Target: Leucine-rich repeat-containing N-terminal plant-type domain-containing protein, from Arabis alpina (possibly one domain of it): MDGPFPIKELKDLTNLELLDLSSNRFSGSIPGRELSNLVKLKALDLSGNDFSGSVELKVFVGICELKNMQELDLSRNKLVATI

Starting binder, a nanobody: QVQLQESGGGLVQAGGSLRLSCAASGSIFIILPTDWDRQAPGKQRELVATITSDGSTKYADSVKGRFTISRDNAKNTVYLQMNSLKPEDTAVYYCNALILGRSGRVRDYWGQGTQVTVSS

In silico complex, binder last:
């Protein structure tokens, strides 16, 4: 699959425990704030895509609020770490 | 286990029609967005059509007005109706879908592909 993160398809799946979009051609920014609504999420694999933008400001703000998260993979993207 | 299976490919004369099916089987709650892609020999795979879970559609310019993507959620099946077929439509057609399984998991799935050959 390609295009932006499919947030409209996923944002209301509040019981979702695993999201694996790895090894696709998704691009644009990761919608960290919208993903924070998936409060039961335990594993998120976005590796091997074309996601871009700053990991610290846009991704971690939302994703760090997920208290059940056990596995996170953002490797092999176009993300920039701005510490 | 979740699987996607394409069917409906074959040999057809130019100007003819085919209907492809992409059936999902296994422990499925719902099919989310589904793409039909195609790959001709020696070319990169290209997006043909997309349908979202709410029924919104998009098409490649090369197939607009000739191809129609649709879904039947009761059968967990997505269709590609291909009309006015041209020799340049010859390719292997793949379905690709995000599927929410009954285990609370969303994953990306690919079918094995179905050959479409359009003769002049």
């Amino acid at each position: 699959m390609d295009g932006p993160f499919p947030i409209k398809e996923l944002k209301d799946l509040t019981n979702l425990e695993l999201l694996d979009l790895s090894s696709n051609r998704f691009s644009g920014s990761i919608p960290g704030r919208e993903l924070s609504n998936l409060v039961k999420l335990k594993a998120l694999d976005l590796s091997g895509n074309d996601f871009s933008g700053s990991v610290e400001l846009k991704v971690f703000v939302g994703i760090c609020e997920l208290k059940n998260m056990q596995e996170l993979d953002l490797s092999r993207n176009k993300l920039v770490a701005t510490i | 286990q979740v699987q996607l299976q394409e069917s409906g490919g074959g040999l057809v004369q130019a100007g003819g029609s085919l209907r492809l099916s992409c059936a999902a089987s296994g422990s499925i709650f719902i099919i989310l967005p589904t793409d039909w892609d195609r790959q001709a020999p020696g070319k990169q795979r290209e997006l043909v059509a997309t349908i979202t879970s709410d029924g919104s559609t998009k098409y490649a310019d090369s197939v607009k007005g000739r191809f129609t993507i649709s879904r039947d959620n009761a059968k967990n099946t997505v269709y590609l109706q291909m009309n006015s077929l041209k020799p340049e439509d010859t390719a292997v057609y793949y379905c690709n879908a995000l599927i929410l399984g009954r285990s609370g998991r969303v994953r990306d799935y690919w079918g094995q592909g179905t050959q479409v050959t359009v003769s002049s």

The structures here are computed, not measured, and so is every verdict on whether a change strengthens, weakens or preserves binding.

## Variant 1: Leu32Val + Leu98Tyr

Residue numbers simply count along each chain as shown. In the template, the best design so far, the binder's Leu32 (CDR1) lightly touches the target's Glu9, Leu10 and Leu13, while Leu98 (CDR3) packs against Met1 and Leu21. What happens if the first side chain is trimmed and the second becomes aromatic?

Prediction: the pair is harmful, and the template stays as it is. The variant has no reliably modelled placement, so its new contacts can't be read. One possible reason is that Tyr98, larger and more polar than leucine, suits the greasy contact with Met1 and Leu21 less well. The two substitutions are not separated.

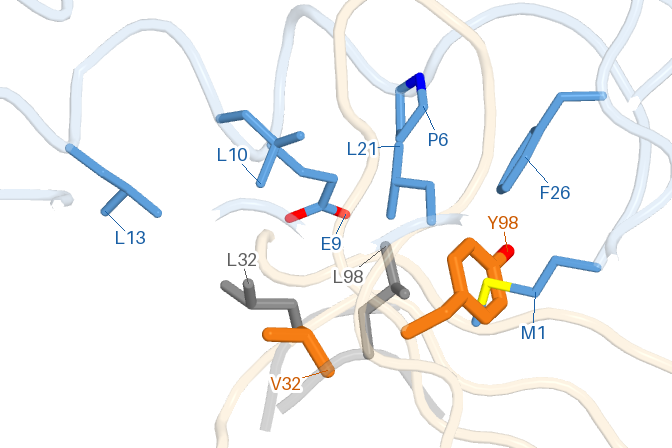
Leu32Val + Leu98Tyr laid onto the template's pose, with old side chains gray, new ones orange and target residues, including Met1, Leu13 and Leu21, blue. Each close-up shows one of several predicted models, with close polar atoms joined by dashes; some don't hold up in repeat predictions, and the text doesn't count them.

## Variant 2: Gly104Lys + Val106Asp

Both residues sit in CDR3. Gly104 forms backbone hydrogen bonds with the target's Glu17 and Leu18. Val106 does the same with Leu18 and Asp20, and its side chain packs on Leu10, Leu16 and Leu19. Can this stretch take two charged side chains?

Prediction: the variant underperforms in silico, so neither substitution is kept. The model doesn't settle on a dependable interface. A likely factor is Asp106, which would put a negative charge among three leucines, but Lys104 arrives with it and its share is unknown.

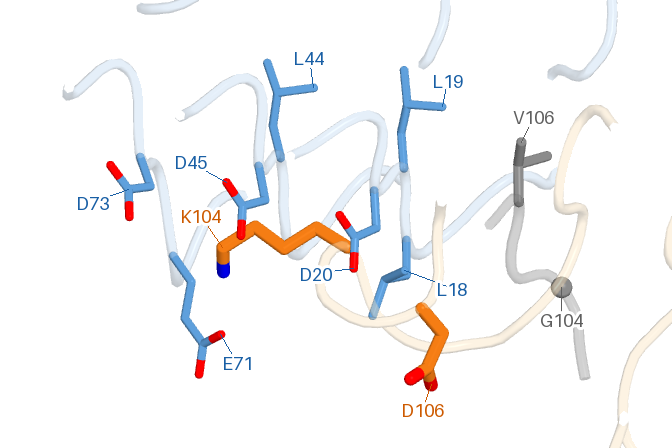
Gly104Lys + Val106Asp laid onto the template's pose, near target residues Leu18, Leu19 and Asp20.

## Variant 3: Thr34Ser + Leu98Tyr

Tyrosine at position 98 returns with a different partner. Thr34, in CDR1, only brushes the target's Met1, and Leu98 still packs on Met1 and Leu21. Does the aromatic residue fare differently beside a slightly smaller residue 34?

Prediction: a loss again, and the template is unchanged. No trustworthy contacts emerge for either new residue. As before, tyrosine's size and polar hydroxyl may suit this greasy patch poorly, though Thr34Ser could also contribute.

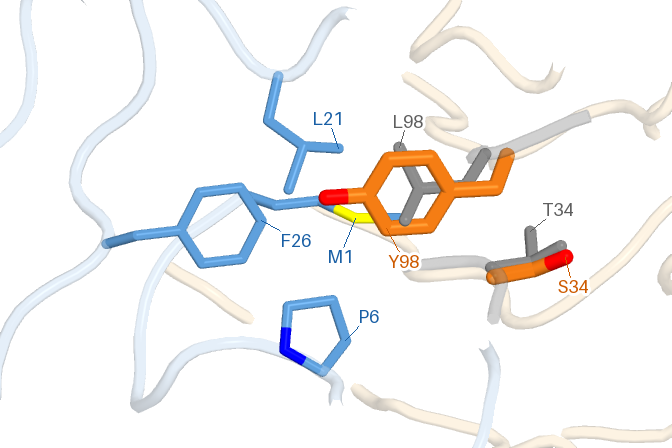
Thr34Ser + Leu98Tyr laid onto the template's pose, beside target residues Met1, Pro6 and Leu21.

## Variant 4: Asp108Tyr

Near the end of CDR3, the binder's Asp108 makes slight contact with the target's Met1, Asp20 and Asn24. Would a large aromatic side chain make more of this spot?

Prediction: this single substitution is harmful, and Asp108 remains in the template. The modelled placement is too uncertain to show what Tyr108 touches. Its bulk may be hard to fit where a small, charged residue sat.

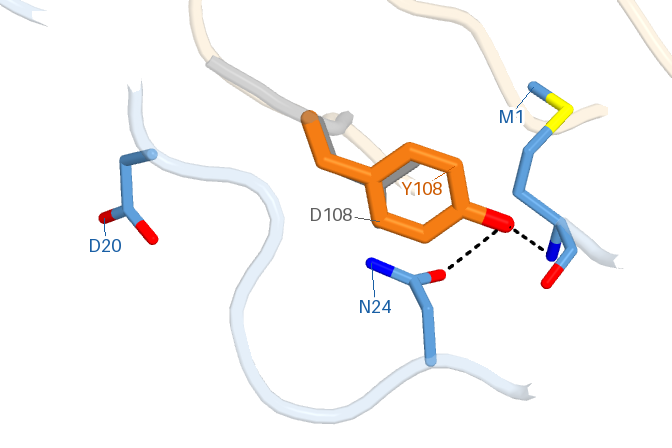
Asp108Tyr near target residues Met1, Asp20 and Asn24.

## Variant 5: Val106Ile + Asp108His

Here Val106, packed on the target's Leu10, Leu16 and Leu19 and bonded through its backbone to Leu18 and Asp20, grows by one carbon. Asp108, with its light contacts to Met1, Asp20 and Asn24, becomes histidine. Is this gentler pair tolerated?

Prediction: the modelled interface deteriorates, and both original residues stay. Isoleucine is as greasy as valine, so polarity can't be the objection at position 106. With no dependable pose, the contacts don't explain the loss or say which substitution causes it.

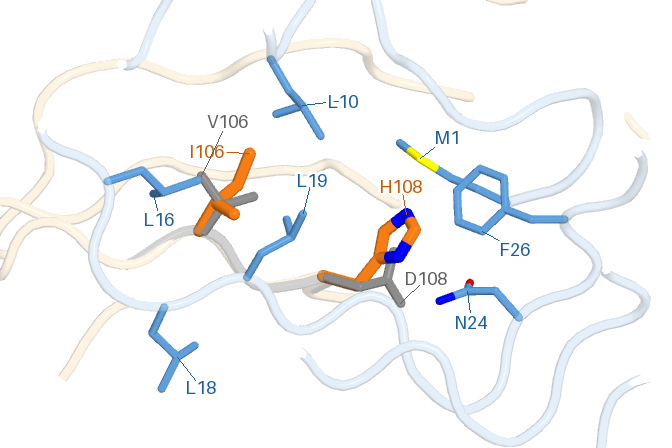
Val106Ile + Asp108His laid onto the template's pose, around target residues Leu10, Leu16, Leu19 and Asn24.

## Variant 6: Thr52Tyr + Ser53Phe

In CDR2, Thr52 grazes the target's Glu9, while Ser53 hydrogen-bonds to Glu9 through both its backbone and its side chain. Can two aromatic rings replace these small polar residues?

Prediction: the variant underperforms in silico, and CDR2 keeps its threonine and serine. Its contacts can't be assigned with any assurance. Phenylalanine has no polar group with which to replace the serine side chain's hydrogen bond to Glu9, a plausible cause, although Tyr52 changes at the same time.

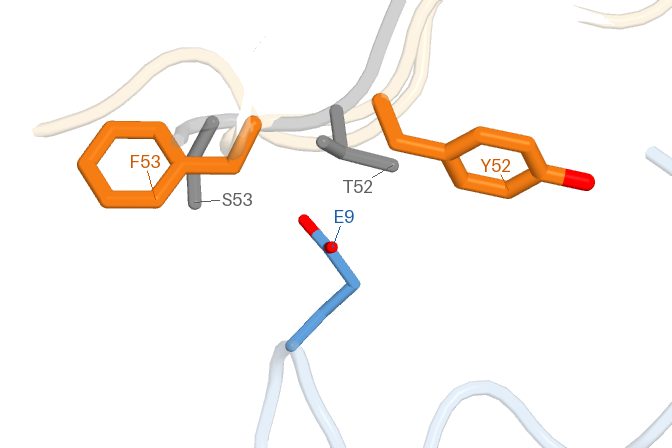
Thr52Tyr + Ser53Phe beside target residue Glu9.

## Variant 7: Ser53Asn + Leu100Tyr

Ser53 again starts with its two kinds of hydrogen bond to the target's Glu9. In CDR3, Leu100 packs on Leu13. What do a longer polar residue at 53 and an aromatic one at 100 do together?

Prediction: a large gain. Both substitutions carry forward into the template. Asn53 only skims Glu9, but Tyr100 packs on Leu16 as well as Leu13. Elsewhere, Pro33 loses Met1, and Arg107 gives up Leu18 and its salt bridge with Asp20, though it still packs on Asp20. The broader reach of the tyrosine ring may outweigh these losses, but the pair is scored only together.

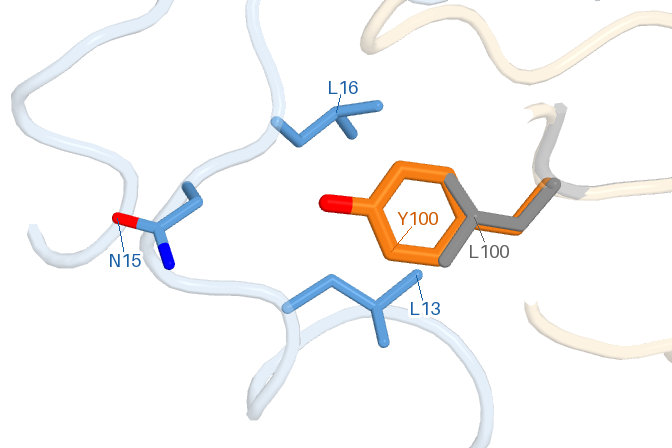
Leu100Tyr, from the Ser53Asn + Leu100Tyr variant, near target residues Leu13, Asn15 and Leu16.

## Variant 8: Leu32Ile + Tyr100Arg

Leu32 lightly touches the target's Glu9, Leu10 and Leu13, and Tyr100 now packs on Leu13 and Leu16. Could isoleucine and a long, positively charged arginine serve as well?

Prediction: the variant is strongly harmful, and the template holds. Neither new side chain can be placed reliably. Arginine's charge is a poor match for two leucines, which may account for part of the loss. Leu32Ile is not tested apart from it.

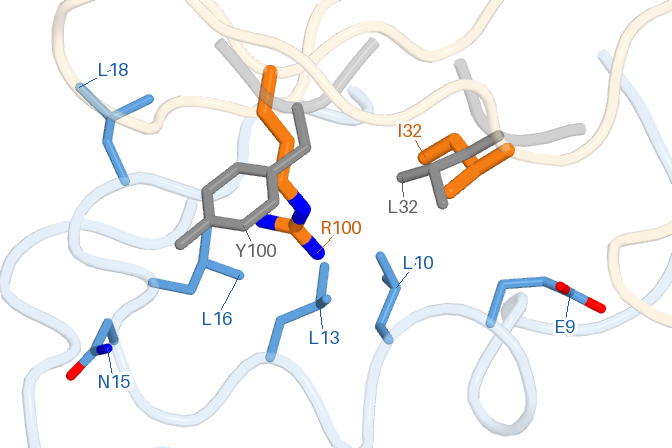
Leu32Ile + Tyr100Arg laid onto the template's pose, around target residues Leu10, Leu13 and Leu16.

## Variant 9: Asn96Val + Val106Ile

At the start of CDR3, Asn96 makes only slight contact with the target's Met1 and Asn24. Val106 keeps its packing on Leu10, Leu16 and Leu19 and its backbone bonds to Leu18 and Asp20. Does a greasier pair help?

Prediction: a large loss, with nothing carried forward. The computed pose is too unsure to reveal new contacts. Valine lacks the polar group that lets asparagine hydrogen-bond, as it does to Met1's backbone in the starting design. That may matter, but isoleucine is present too.

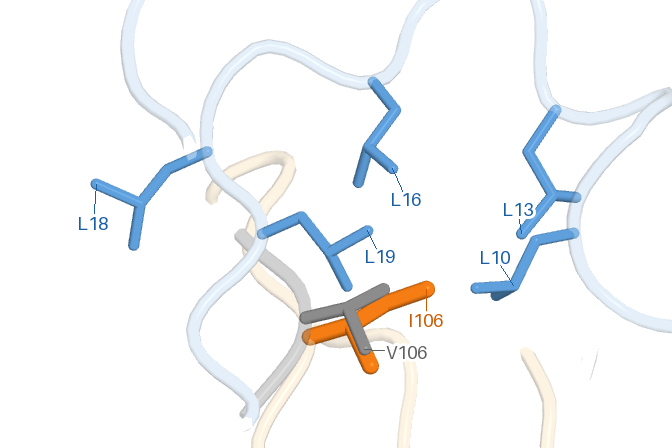
Val106Ile, from the Asn96Val + Val106Ile variant, among target residues Leu10, Leu16 and Leu19.

## Variant 10: Gly104Glu

Gly104 touches the target only through backbone hydrogen bonds with Glu17 and Leu18. What does a long, negatively charged side chain do here, next to a glutamate?

Prediction: the variant outperforms the template in silico, and Glu104 joins it. The backbone bonds persist, while the new side chain packs on Asn15 and Glu17. Asp35 loses its contact with Met1, and Arg107 its packing on Asp20. Attraction between charges can't explain the gain beside Glu17; the added contact surface is a likelier reason.

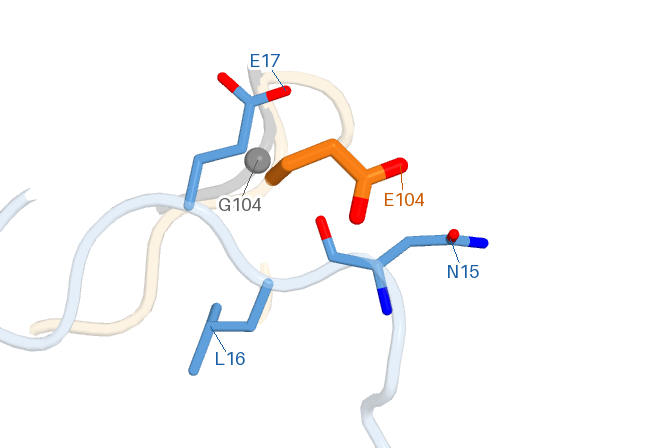
Gly104Glu near target residues Asn15, Leu16 and Glu17.

## Variant 11: Asn53Ser + Gly101Leu

Asn53 packs on the target's Glu9 in the current template. Gly101, in CDR3, has no steady contact with the target. What follows if serine returns to position 53 while position 101 gains a greasy side chain?

Prediction: the pair is helpful, and both substitutions enter the template. Ser53 recovers its backbone and side-chain hydrogen bonds to Glu9. Pro33 packs on Met1 again, and Arg107 regains its salt bridge with Asp20. Leu101 still finds no steady partner on the target. The restored polar contacts may drive the gain, but any effect of Leu101 remains unseparated.

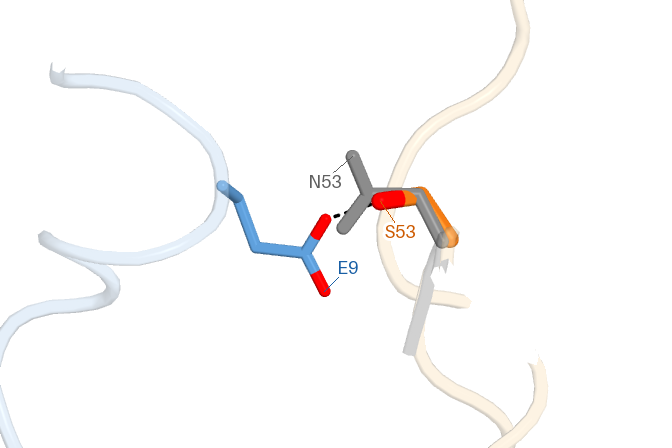
Asn53Ser, from the Asn53Ser + Gly101Leu variant, beside target residue Glu9.

## Variant 12: Pro33Val + Leu98Asn

Pro33, in CDR1, packs on the target's Met1 and Glu9, and Leu98 on Met1 and Leu21. Can valine and a polar asparagine take over?

Prediction: the modelled interface deteriorates sharply, and the template stays. Val33 keeps both of proline's contacts, but Asn98 loses Leu21, and Ser53 loses its hydrogen bonds to Glu9. New packing by Leu32 on Leu13 and by Asn96 on Met1 doesn't compensate. Polar asparagine probably suits the greasy patch less well than leucine, though the two changes come together.

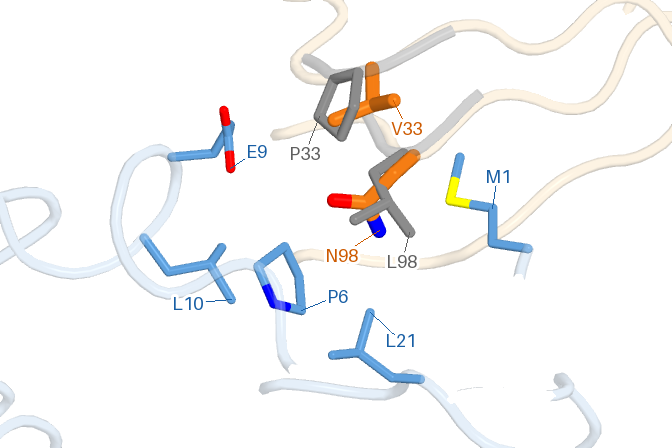
Pro33Val + Leu98Asn near target residues Met1, Glu9 and Leu21.

## Variant 13: Asn96Pro

Asn96 now has only a faint contact with the target's Met1. Does it matter if proline takes its place?

Prediction: this lone substitution is strongly harmful, so asparagine remains. No convincing placement of Pro96 emerges. Proline has neither asparagine's polar side chain nor its backbone freedom, and losing either could disturb the loop. The slight contact by itself doesn't explain so large an effect.

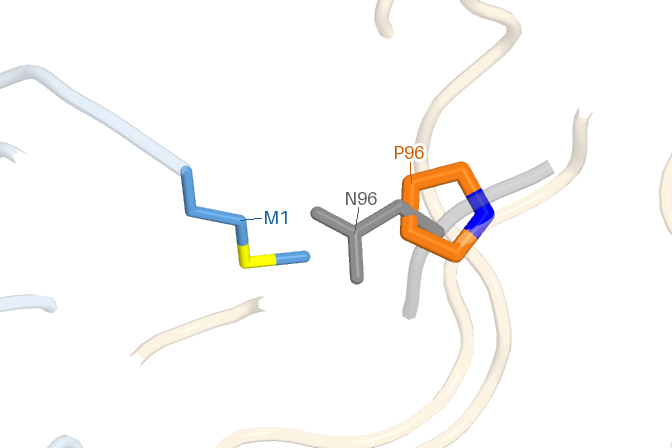
Asn96Pro laid onto the template's pose, beside target residue Met1.

## Variant 14: Ser53Gly + Tyr100Thr

Ser53 bonds to the target's Glu9 through backbone and side chain, and Tyr100 packs on Leu13 and Leu16. How much can both be trimmed?

Prediction: a large loss; neither substitution is adopted. Gly53 keeps only the backbone bond, and Thr100 barely reaches Leu13. Glu104 also drops its packing on Asn15 and Glu17, while Ser103 gains a backbone hydrogen bond with Leu16. Lost side-chain contact is the likely cause, but the contacts don't divide the blame.

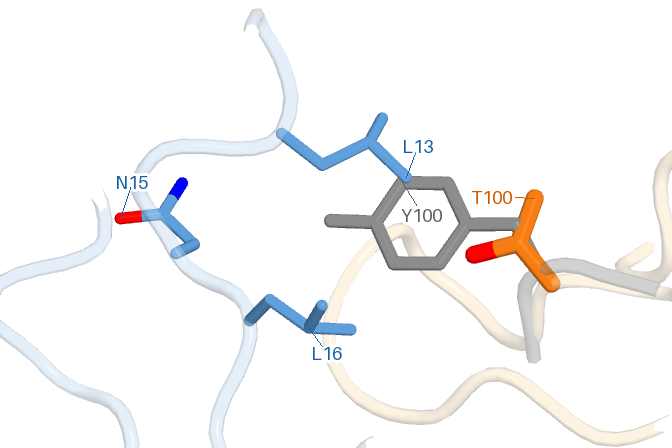
Tyr100Thr, from the Ser53Gly + Tyr100Thr variant, near target residues Leu13, Asn15 and Leu16.

## Variant 15: Tyr100Asn + Asp108Ile

Tyr100 packs on the target's Leu13 and Leu16, and Asp108 grazes Asp20, Ser22 and Asn24. Can a greasy residue at 108 make up for a small polar one at 100?

Prediction: the variant falls far behind the template, which is retained. Ile108 packs on Met1, Leu21, Asn24 and Phe26, but Asn100 has just a weak touch on Leu13. Leu98 trades Leu21 for Pro6, and Pro33 loses Met1. Losing the aromatic packing at 100 may cost more than the new contacts return.

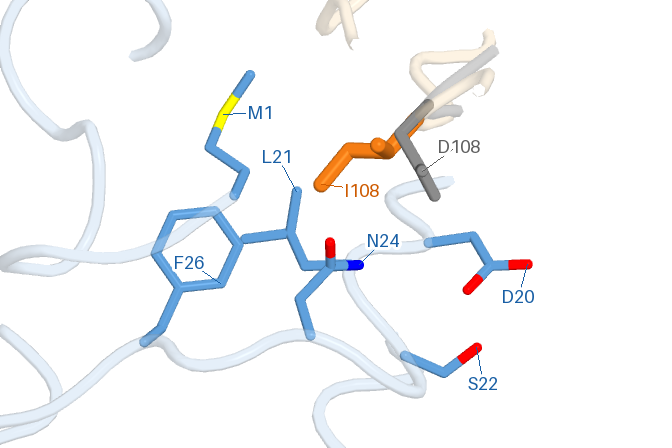
Asp108Ile, from the Tyr100Asn + Asp108Ile variant, around target residues Met1, Leu21, Asn24 and Phe26.

## Variant 16: Tyr100Leu + Asp108His

Leucine, the starting residue at 100, returns in place of the tyrosine that packs on the target's Leu13 and Leu16. Asp108, in slight contact with Asp20, Ser22 and Asn24, becomes histidine. Is this a fair exchange?

Prediction: strongly harmful, and the template is untouched. His108 packs on Met1 and Asn24 and hydrogen-bonds to Asn24, and Arg107 adds packing on Leu18. Leu100, however, keeps Leu13 and loses Leu16. The smaller, non-aromatic side chain may be part of the problem, since the visible gains don't account for the result.

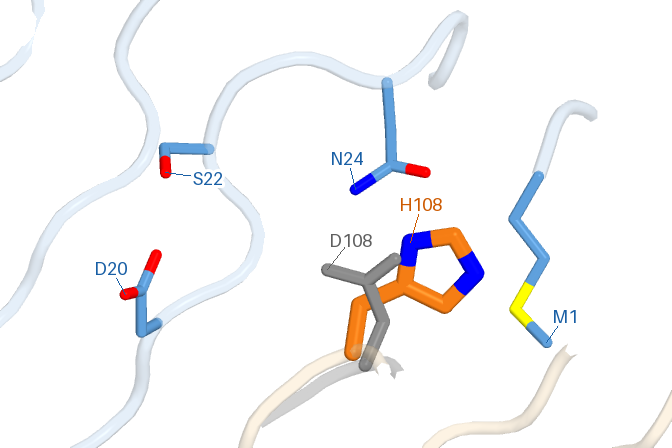
Asp108His, from the Tyr100Leu + Asp108His variant, near target residues Met1, Ser22 and Asn24.

## Variant 17: Tyr100Leu + Ser103Arg

The same leucine now comes with a long, positively charged residue at 103, where serine has no steady contact with the target. Tyr100 again starts packed on Leu13 and Leu16. Does arginine change the balance?

Prediction: a loss, and neither substitution is taken up. Leu100 reaches only Leu13, and Arg103 makes fleeting contact with Asn15 and Leu16. Glu104 loses its packing on Asn15 and is left with its negative charge close to Glu17's. The reduced packing at 100 fits the result, but Arg103 may also contribute.

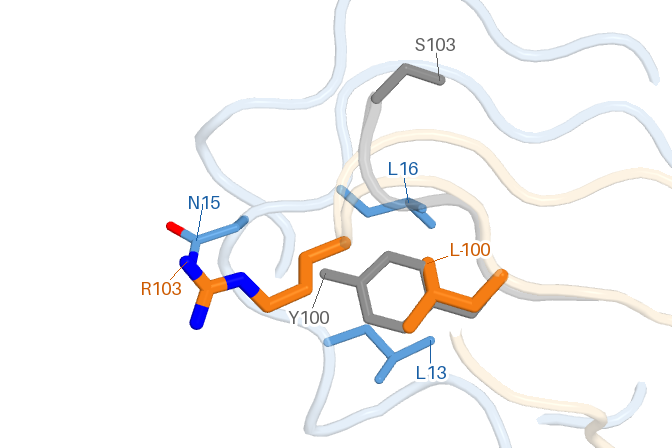
Tyr100Leu + Ser103Arg near target residues Leu13, Asn15 and Leu16.

## The overall best

The best design is variant 11. It differs from the starting binder by Leu100Tyr, Gly101Leu and Gly104Glu, with Ser53 back in place, and is predicted to be far better than the start.

Final binder: QVQLQESGGGLVQAGGSLRLSCAASGSIFIILPTDWDRQAPGKQRELVATITSDGSTKYADSVKGRFTISRDNAKNTVYLQMNSLKPEDTAVYYCNALIYLRSERVRDYWGQGTQVTVSS

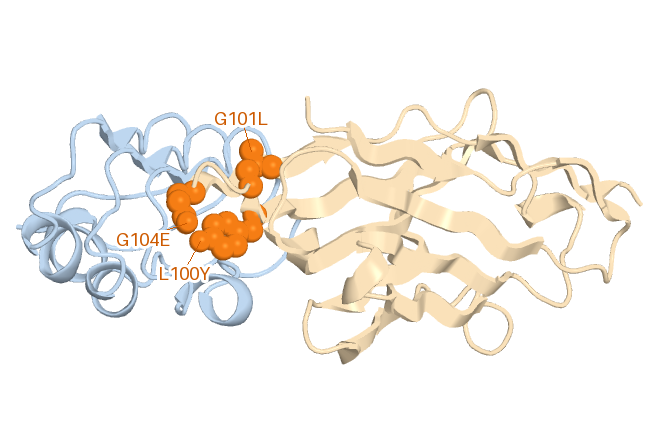
The whole final complex, with the target pale blue, the binder pale orange and the side chains that differ from the start shown as orange spheres.

## What this target wants from a binder

The predictions favor a CDR3 that sets greasy side chains against the target's leucines. Val106 packs on Leu10, Leu16 and Leu19; aspartate and isoleucine both accompany losses there. Leu98 covers Met1 and Leu21, where tyrosine and asparagine fare worse. At position 100, tyrosine spans Leu13 and Leu16, and arginine, threonine, asparagine and leucine all appear in losing variants. Every one of these changes came with a partner, so the lessons are consistent but not isolated.

Glu104 is the clearest gain, because it was tested alone: it adds side-chain packing on Asn15 and Glu17 while keeping the backbone bonds. At position 53, a small polar residue looks best, with serine bonding to Glu9; phenylalanine and glycine both sit in losing pairs.

Keep Asn96, since proline alone brings a large predicted loss. Keep Asp108 too: tyrosine alone is harmful, and histidine and isoleucine do no better in pairs, even when they add contacts. Arg107 and Asp54 form salt bridges with Asp20 and Lys8, but neither was varied, so their importance is untested. The value of Leu101 is also open.

Above all, avoid charge among the leucines, and don't assume that more contacts mean a better predicted binder.